Q: A glutamate in the middle of an acidic helix stands out at this site on bacterial 2-iminobutanoate/2-iminopropanoate deaminase. The binder is an antibody Fv.

The target sequence is MREIRRTEISDEWAHSGIVEAGDYVFISYCMGNEGQSIENQIHGAFDVLSERLETVGLTLASVVKMDCLFKDIADLSYLGEIIKKRFGGNYPSRKAFETKFVREGIRFQVDAIAFRG

The starting design is VH: QVQLQQSGPRLVRPSQTLSLTCAISGDSISSFRSEWSWIRQSPSRGLEWLGRTSVKRPRGNDYAVSVKSRITVNPDTSRNQFTLQLNSVTPEDTALYYCARSHYPLFYYSFNTFDYWGQGTLVTVSS VL: QSALTQPASVSGSPGQSITISCTGTSSDVSDFAYFNWYQQHPDKAPKVLLYENSKRASGVSSRFSGSKSGNTASLTISGLQAEDQADYHCSSVTEDGYYVFGGGTKLTVL

Backbone model:
């Protein structure tokens, strides 16, 4: 399987929400519950990630790499317990770092690479 | 075209349970991008959000603090509808009750809006 | 008490511009909260007018505009017309994920 399939395409922002390339699936940034607490935003981002994976027949257990972006890196302290709850011991490789977002209400985003195998 | 059709009694006696139903067409109650809410309106309180349900995104904060001890909002996936139950009503619960959908863009989450509303049901709580 | 404060009424003459404010009065409505606006004519359900502070819903005239500064949102109606006479409601979401509405503003077109 050598074709590249792109879905959830945004012409406005020039990106694809999902890109399938062979055995790998690339999920563009996920976020949710903007303007709410950091805990709600982390859960909201993982809800979007999980839903996107479901559309290609995968689950959070299929995630091999993710980048976790924070408005304030001090919020990293909330991430570990939520990952344990949502990923059930199937921890992806990850990096977490601080960045500025396009809107003030965003405190967390995640992107991911999943593997079908 | 999304449509929300309300049904239920318009007169309820104090201490009884207010029960309303909202039937959905043009969307699925199980849609990831949608949440389903009850909102009421009275001259003294204006619009008041009461609670929500979401099949794909259950949350621990589904009910307004003011009513959380008395309210239940339940989805019925087989009939594509959802219900409001408000227990132990008093005359202060007299209001115009709406069901409403809130909806998210799929490519990124932002604030959702209540973009479709039911026709409204005026419920009077009186003996 | 509403978590969002709006003036109870506002009036203007045809062709004028008016502004309706909406201010978070609860500690739970933060400076980065996003606001929505709804228009409601008598005996009708509210209809979304603006979302995400300033974005117009489909079919909404460019005479309606919105802005936000901190925890205060503003709805501006330019070129006021008779059909703009209605109730206007702001809403937001608290940090805990609860939806809140302002008390509503009755606009009278003189």
């Amino acid at each position: 399987m050598r074709e590249i399939r792109r879905t959830e395409i945004s012409d406005e922002w020039a990106h694809s929400g999902i890109v399938e390339a062979g055995d790998y699936v690339f999920i563009s940034y996920c976020m949710g519950n903007e303007g709410q607490s950091i805990e709600n935003q982390i859960h909201g981002a993982f809800d979007v990630l999980s839903e996107r994976l479901e559309t290609v027949g995968l689950t959070l257990a299929s995630v091999v790499k993710m980048d976790c972006l924070f408005k304030d890196i001090a919020d990293l302290s909330y991430l570990g317990e939520i990952i344990k709850k949502r990923f059930g011991g199937n921890y992806p490789s990850r990096k977490a770092f601080e960045t500025k977002f396009v809107r003030e209400g965003i405190r967390f985003q995640v992107d991911a690479i999943a593997f079908r195998g | 075209q999304v449509q929300l059709q309300q049904s239920g009694p318009r007169l309820v006696r104090p201490s009884q349970t207010l029960s309303l139903t909202c039937a959905i067409s043009g969307d699925s109650i199980s849609s990831f991008r949608s949440e389903w809410s009850w909102i009421r309106q009275s001259p003294s309180r204006g619009l008041e959000w009461l609670g929500r349900t979401s099949v794909k995104r259950p949350r621990g904060n589904d009910y307004a603090v003011s009513v959380k001890s008395r309210i239940t909002v339940n989805p019925d996936t087989s009939r594509n509808q959802f219900t409001l139950q408000l227990n132990s009503v008093t005359p202060e619960d007299t209001a115009l009750y709406y069901c409403a959908r809130s909806h998210y863009p799929l490519f990124y989450y932002s604030f959702n809006t209540f973009d479709y509303w039911g026709q409204g049901t005026l419920v009077t709580v009186s003996s | 008490q509403s978590a969002l404060t709006q003036p109870a009424s506002v009036s203007g003459s045809p062709g004028q511009s008016i502004t309706i404010s909406c201010t978070g009065t609860s500690s739970d409505v933060s400076d980065f909260a996003y606001f929505n606006w709804y228009q409601q004519h008598p005996d009708k359900a509210p209809k979304v007018l603006l979302y995400e502070n300033s974005k117009r819903a489909s079919g909404v005239s460019s005479r309606f505009s919105g802005s936000k500064s901190g925890n205060t949102a503003s709805l501006t109606i330019s070129g006021l017309q008779a059909e703009d006479q209605a109730d206007y409601h702001c809403s937001s979401v608290t940090e805990d994920g609860y939806y809140v509405f302002g008390g509503g503003t009755k606009l009278t077109v003189l």

How should I read what follows?

A: Every structure and outcome here is computed, and nothing is measured. H: and L: mark the binder's heavy and light chains, and residues without a prefix belong to the target. Numbering runs sequentially along each chain. Each round tests a substitution on the incumbent, the best design so far.

Q: H:F107, in CDR-H3, rests against the target's loop residues E8 and I9. What does H:F107→Q do?

A: It is predicted to be tolerated, and the incumbent stays. Glutamine finds no lasting partner, and H:F32 loses V48, so these contacts appear to contribute little.

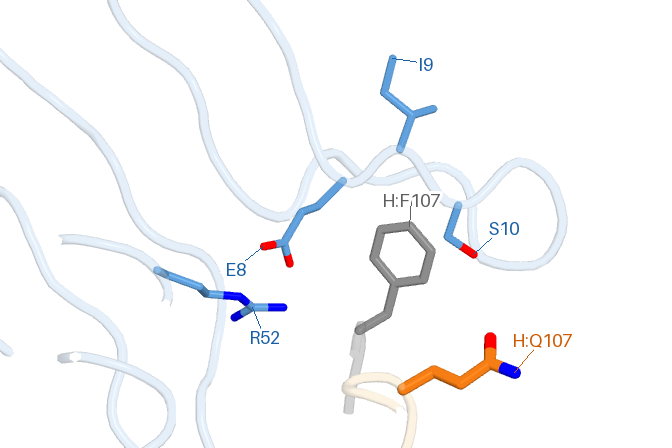
H:F107→Q near E8, I9, S10 and R52, with the old side chain gray, the new one orange and target residues blue. Each close-up shows one of several predicted models, with close polar atoms joined by dashes; the description keeps to bonds found in a majority of the models.

Q: In CDR-H2, H:R59 hydrogen-bonds to N33. How does H:R59→Y fare?

A: Expected affinity is about the same, so arginine remains. Tyrosine lies against H43, K85 and R86, while H:Y109 picks up R103. One set of contacts may simply offset the other.

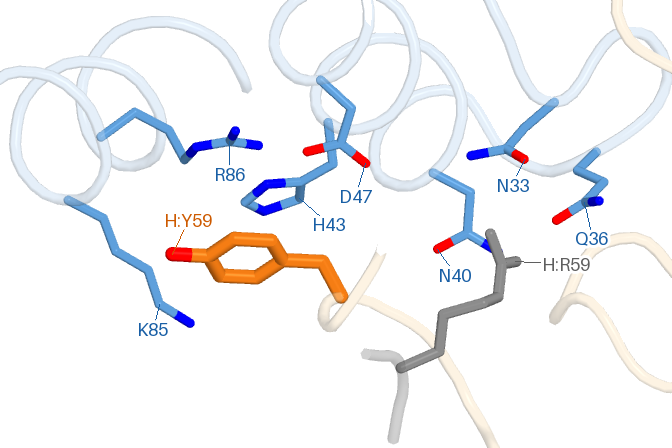
H:R59→Y with N33, H43, K85 and R86.

Q: L:E95, in CDR-L3, shares a backbone-to-backbone hydrogen bond with S37. What about L:E95→T?

A: This substitution is expected to reduce affinity and is dropped. Threonine keeps that bond, so the contacts don't explain the loss. The missing charge or the branched side chain could be responsible.

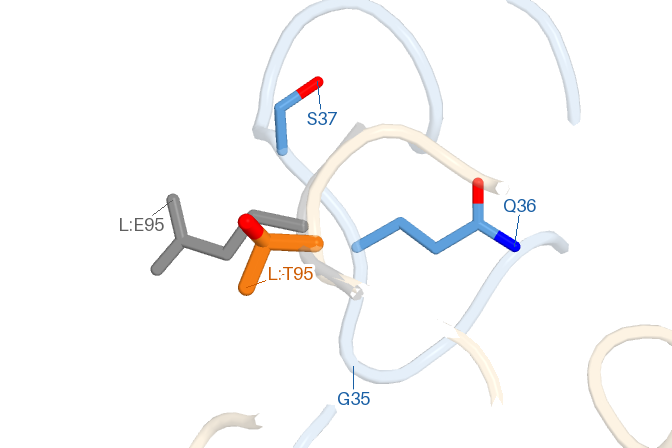
L:E95→T beside G35, Q36 and S37.

Q: Back at the ring on E8 and I9, what happens with H:F107→R?

A: It is predicted to be tolerated, without displacing the incumbent. Arginine only grazes V48 and R52. Meanwhile H:F32 trades D47 and V48 for E54, H:R33 meets E51, and H:R59 moves its hydrogen bond from N33 to the H43 backbone. These shifts seem to balance.

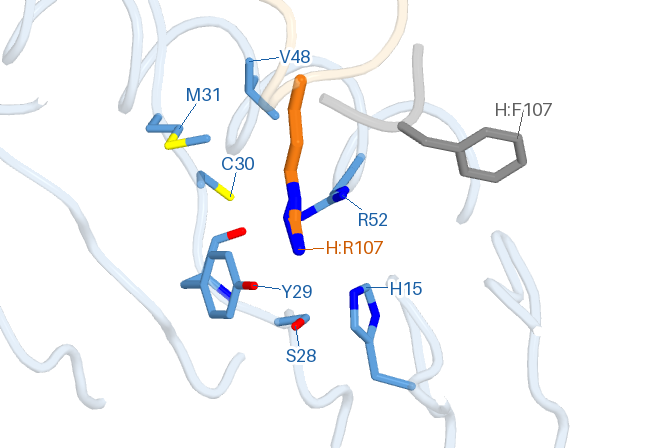
H:F107→R near M31, V48 and R52, with the old binder laid onto the new pose.

Q: L:Y34, in CDR-L1, both presses on the target's E34 and hydrogen-bonds to it. And L:Y34→N?

A: That is predicted to be damaging, so tyrosine stays. Asparagine hardly reaches E34, probably being too short to replace the ring and its hydroxyl. Elsewhere H:R33 gains E51 and H:F32 loses V48.

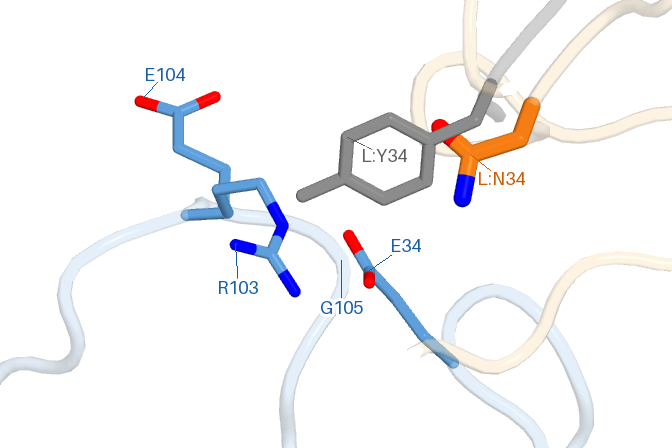
L:Y34→N with E34, R103, E104 and G105.

Q: H:P58, in CDR-H2, has no consistent contact with the target. What comes of H:P58→Y?

A: It is expected to enhance affinity and becomes the incumbent. Tyrosine sits against H43 and R86, and its backbone hydrogen-bonds to D47. Proline lacks a backbone NH, so replacing it may help in itself. H:F32 also shifts from D47 and V48 to E54, H:R59 switches from N33 to N40, and H:Y109 reaches R103.

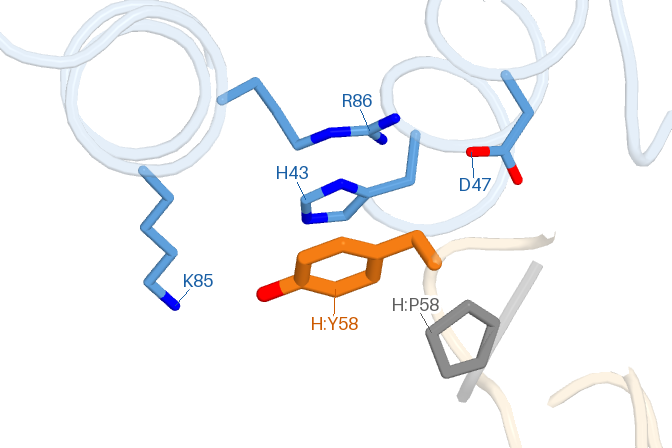
H:P58→Y among H43, D47, K85 and R86, with the old binder laid onto the new pose.

Q: In this incumbent, H:Y108 of CDR-H3 leans on Y29 and M31. Does H:Y108→S matter?

A: Little change in affinity is expected, and it isn't adopted. Serine holds no steady contact, H:Y109 loses R103, H:S110 loses G32, and H:F107 gains I9. The ring looks dispensable.

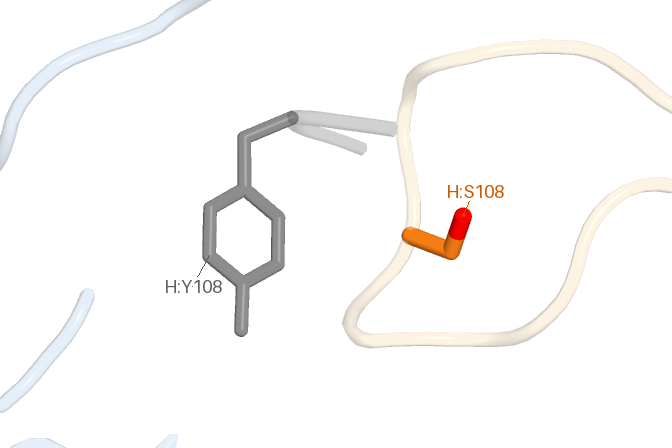
H:Y108→S with the old binder laid onto the new pose and no target residue close enough to draw.

Q: H:F32, in CDR-H1, now lies on E51 and E54 of the acidic helix. What does H:F32→W bring?

A: The substitution is predicted to be advantageous and is carried forward. Tryptophan spans D47, S50, E51 and E54, and hydrogen-bonds to E54. The indole likely suits this helix because it covers more surface and offers an NH to a carboxylate.

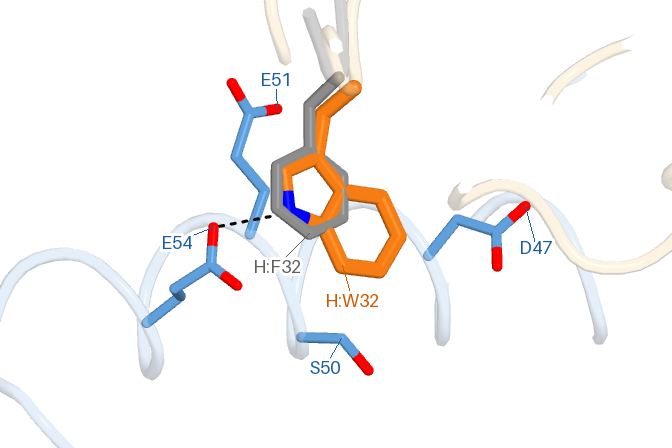
H:F32→W against D47, S50, E51 and E54.

Q: Its neighbor H:R33 rests on E51 and forms a salt bridge with it. How about H:R33→G?

A: Affinity is expected to fall sharply, so arginine is retained. Glycine scarcely meets E51, and L:E95 loses its packing against Q36 and S37. The lost charge pair is the likely cause, though glycine may also loosen the loop.

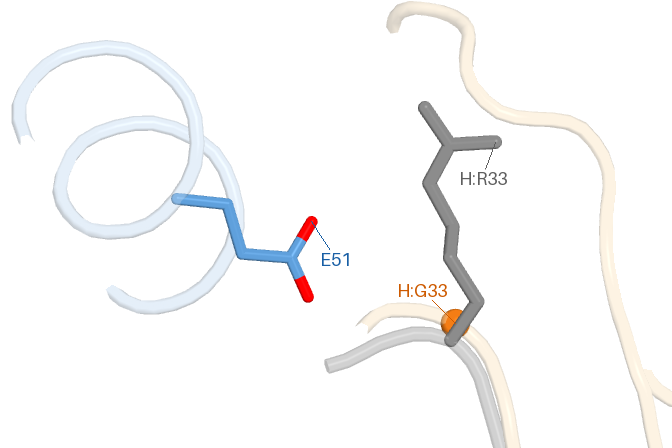
H:R33→G next to E51.

Q: H:W32 covers D47, S50, E51 and E54, with a hydrogen bond to E54. What follows from H:W32→Q?

A: It is expected to reduce affinity, and tryptophan stays. Glutamine still bonds to E54 but packs only against E51, and L:E95 slips off Q36. This suggests that the hydrogen bond cannot stand in for a broad ring.

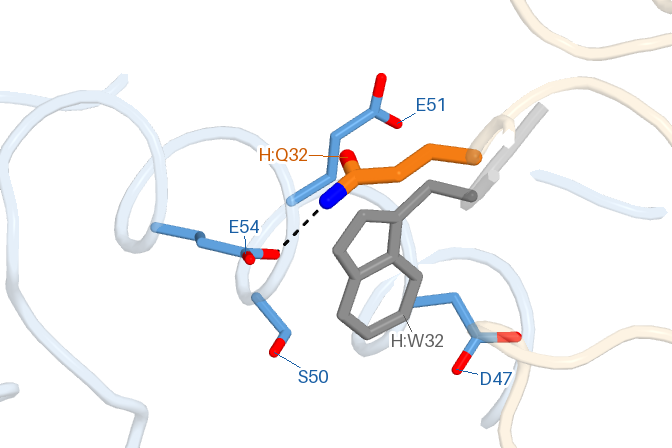
H:W32→Q alongside D47, S50, E51 and E54.

Q: H:R57, in CDR-H2, lies against D47. What is the effect of H:R57→K?

A: It is predicted to be severely damaging and is discarded. Lysine has no stable contact, and the binder shifts on the target. H:W32 loses D47, S50 and its bond to E54 while gaining V48, and H:F107 meets H15. Since the charge is unchanged, arginine's flat guanidinium group probably helps fix the pose.

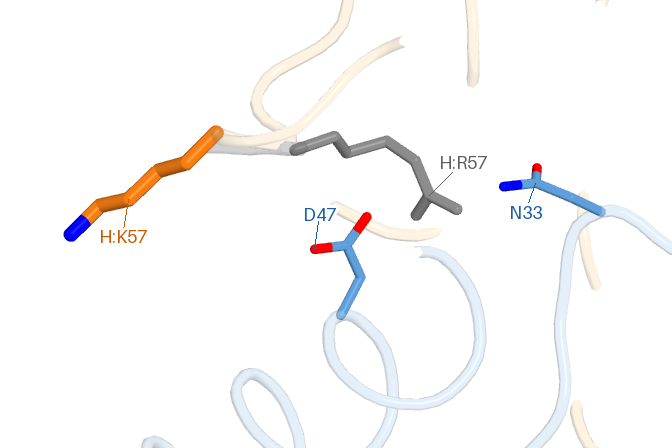
H:R57→K with N33 and D47.

Q: Returning to the tyrosine on Y29 and M31, what about H:Y108→L?

A: Leucine is predicted to be tolerated, leaving the incumbent in place. It just brushes M31, which fits the serine result: close packing here seems optional.

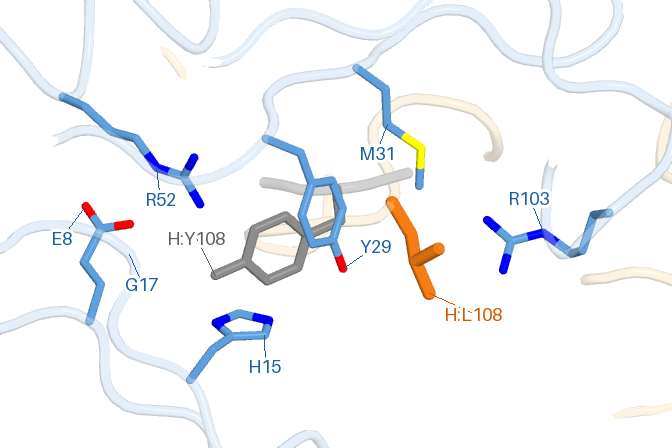
H:Y108→L near Y29, M31, R52 and R103.

Q: L:E95 now touches Q36 and S37, besides its backbone bond to S37. How does L:E95→D compare?

A: Expected affinity holds level, and glutamate stays. Aspartate keeps only the backbone bond, while H:F107 gains R52. Set beside threonine, this hints that negative charge matters more than length, although the two rounds start from different incumbents.

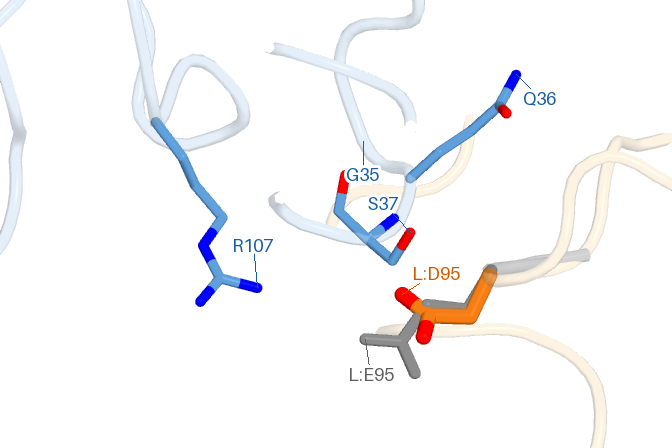
L:E95→D with G35, Q36, S37 and R107.

Q: H:F107 currently packs against E8 alone. And H:F107→L?

A: It is predicted to be neutral and isn't kept. Leucine makes only glancing contact with E8. With glutamine and arginine also tolerated, the position appears permissive.

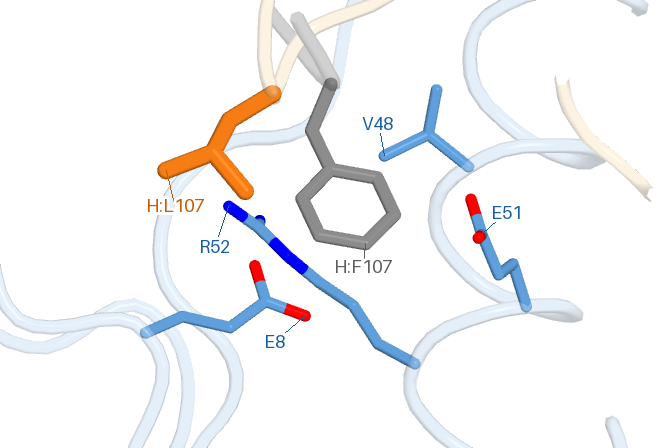
H:F107→L near E8, V48, E51 and R52.

Q: H:Y58 contacts H43 and R86, and its backbone bonds to D47. What does H:Y58→E do?

A: The change is predicted to be tolerated, and tyrosine remains. Glutamate keeps H43 and the backbone bond, exchanging R86 for a salt bridge with K85. What the two residues share may explain the gain over proline better than the ring does. H:R59 also gains H43.

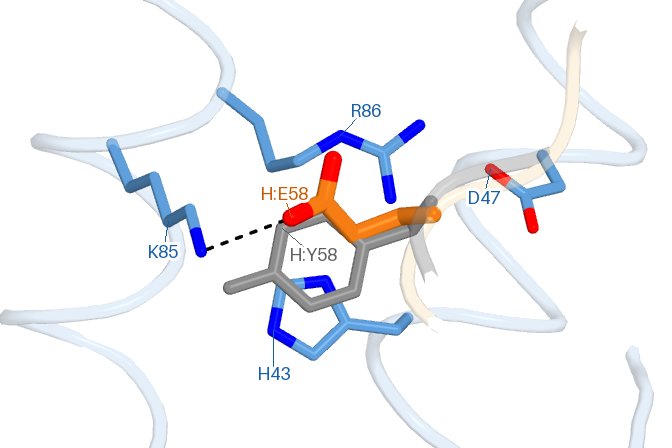
H:Y58→E among H43, D47, K85 and R86.

Q: H:R59 now hydrogen-bonds to N40. What happens with H:R59→S?

A: No real shift in affinity is expected, so the incumbent stands. Serine has no persistent partner, suggesting that the bond to N40 adds little.

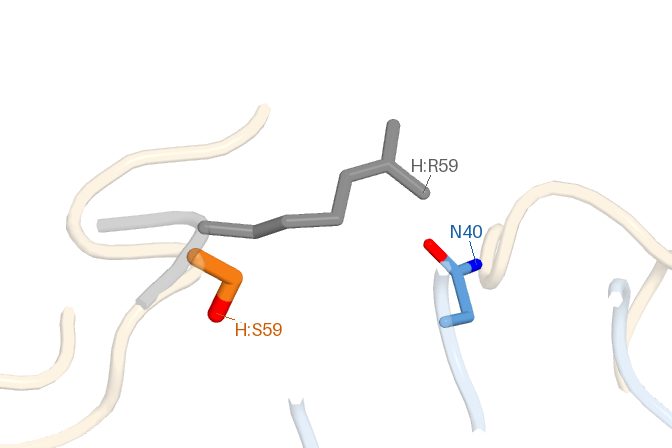
H:R59→S beside N40.

Q: H:Y104, in CDR-H3, only skims N33. How does H:Y104→R turn out?

A: It is expected to enhance affinity and is adopted. Arginine forms a salt bridge with E51, plausibly a better match for the acidic helix. H:R33 also gains a salt bridge with E8, H:R57 a hydrogen bond to N33, and H:L106 contact with E8, while H:Y108 loses M31. The benefit may therefore be spread over several contacts.

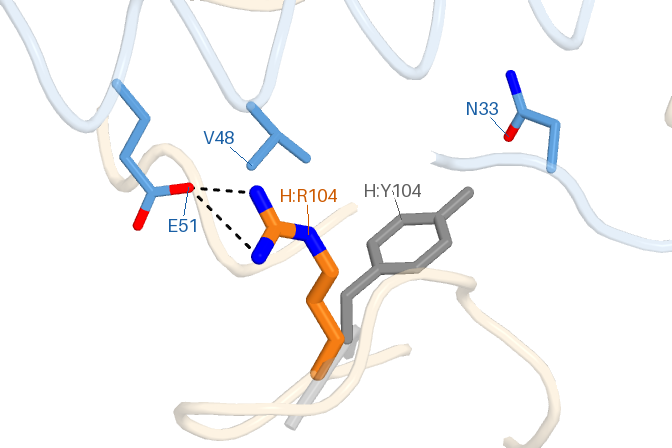
H:Y104→R with N33, V48 and E51.

Q: Which design comes out best overall?

A: The one carrying H:P58→Y + H:F32→W + H:Y104→R, whose predicted affinity is far better than the starting design's and whose interface is modelled with confidence.

Its sequence is VH: QVQLQQSGPRLVRPSQTLSLTCAISGDSISSWRSEWSWIRQSPSRGLEWLGRTSVKRYRGNDYAVSVKSRITVNPDTSRNQFTLQLNSVTPEDTALYYCARSHRPLFYYSFNTFDYWGQGTLVTVSS VL: QSALTQPASVSGSPGQSITISCTGTSSDVSDFAYFNWYQQHPDKAPKVLLYENSKRASGVSSRFSGSKSGNTASLTISGLQAEDQADYHCSSVTEDGYYVFGGGTKLTVL

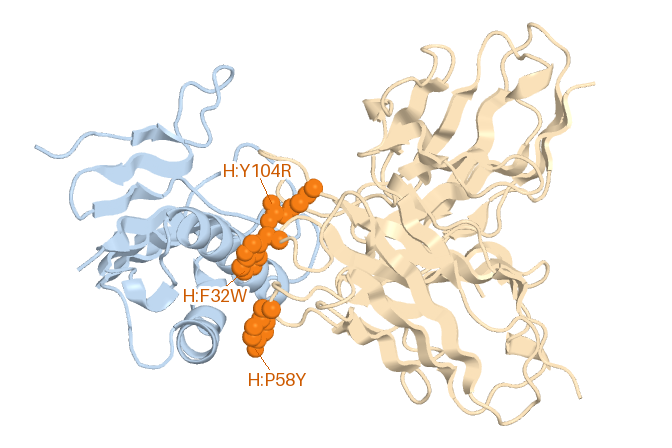
The whole final complex, with the target pale blue, the binder pale orange and side chains that differ from the start as orange spheres.

Q: So what does this target want from a binder?

A: The predictions favor arginines and a broad aromatic ring facing the acidic helix at D47, E51 and E54. H:R33 and H:R104 pair with E51, H:R57 pairs with D47, and H:W32 lies across all three acids. At H:58 they favor a residue that touches H43 and offers D47 a backbone NH, as tyrosine and glutamate both do.

On the light chain, they favor L:Y34 against E34 and an acidic residue at L:95. H:K56 on E54 and H:Y109 on Y29, M31 and V48 also belong to the modelled interface, though no round tests them. H:59, H:107 and H:108 tolerate every replacement tried.

The predictions argue most strongly against glycine at H:33 and lysine at H:57, and also against glutamine at H:32, asparagine at L:34 and threonine at L:95.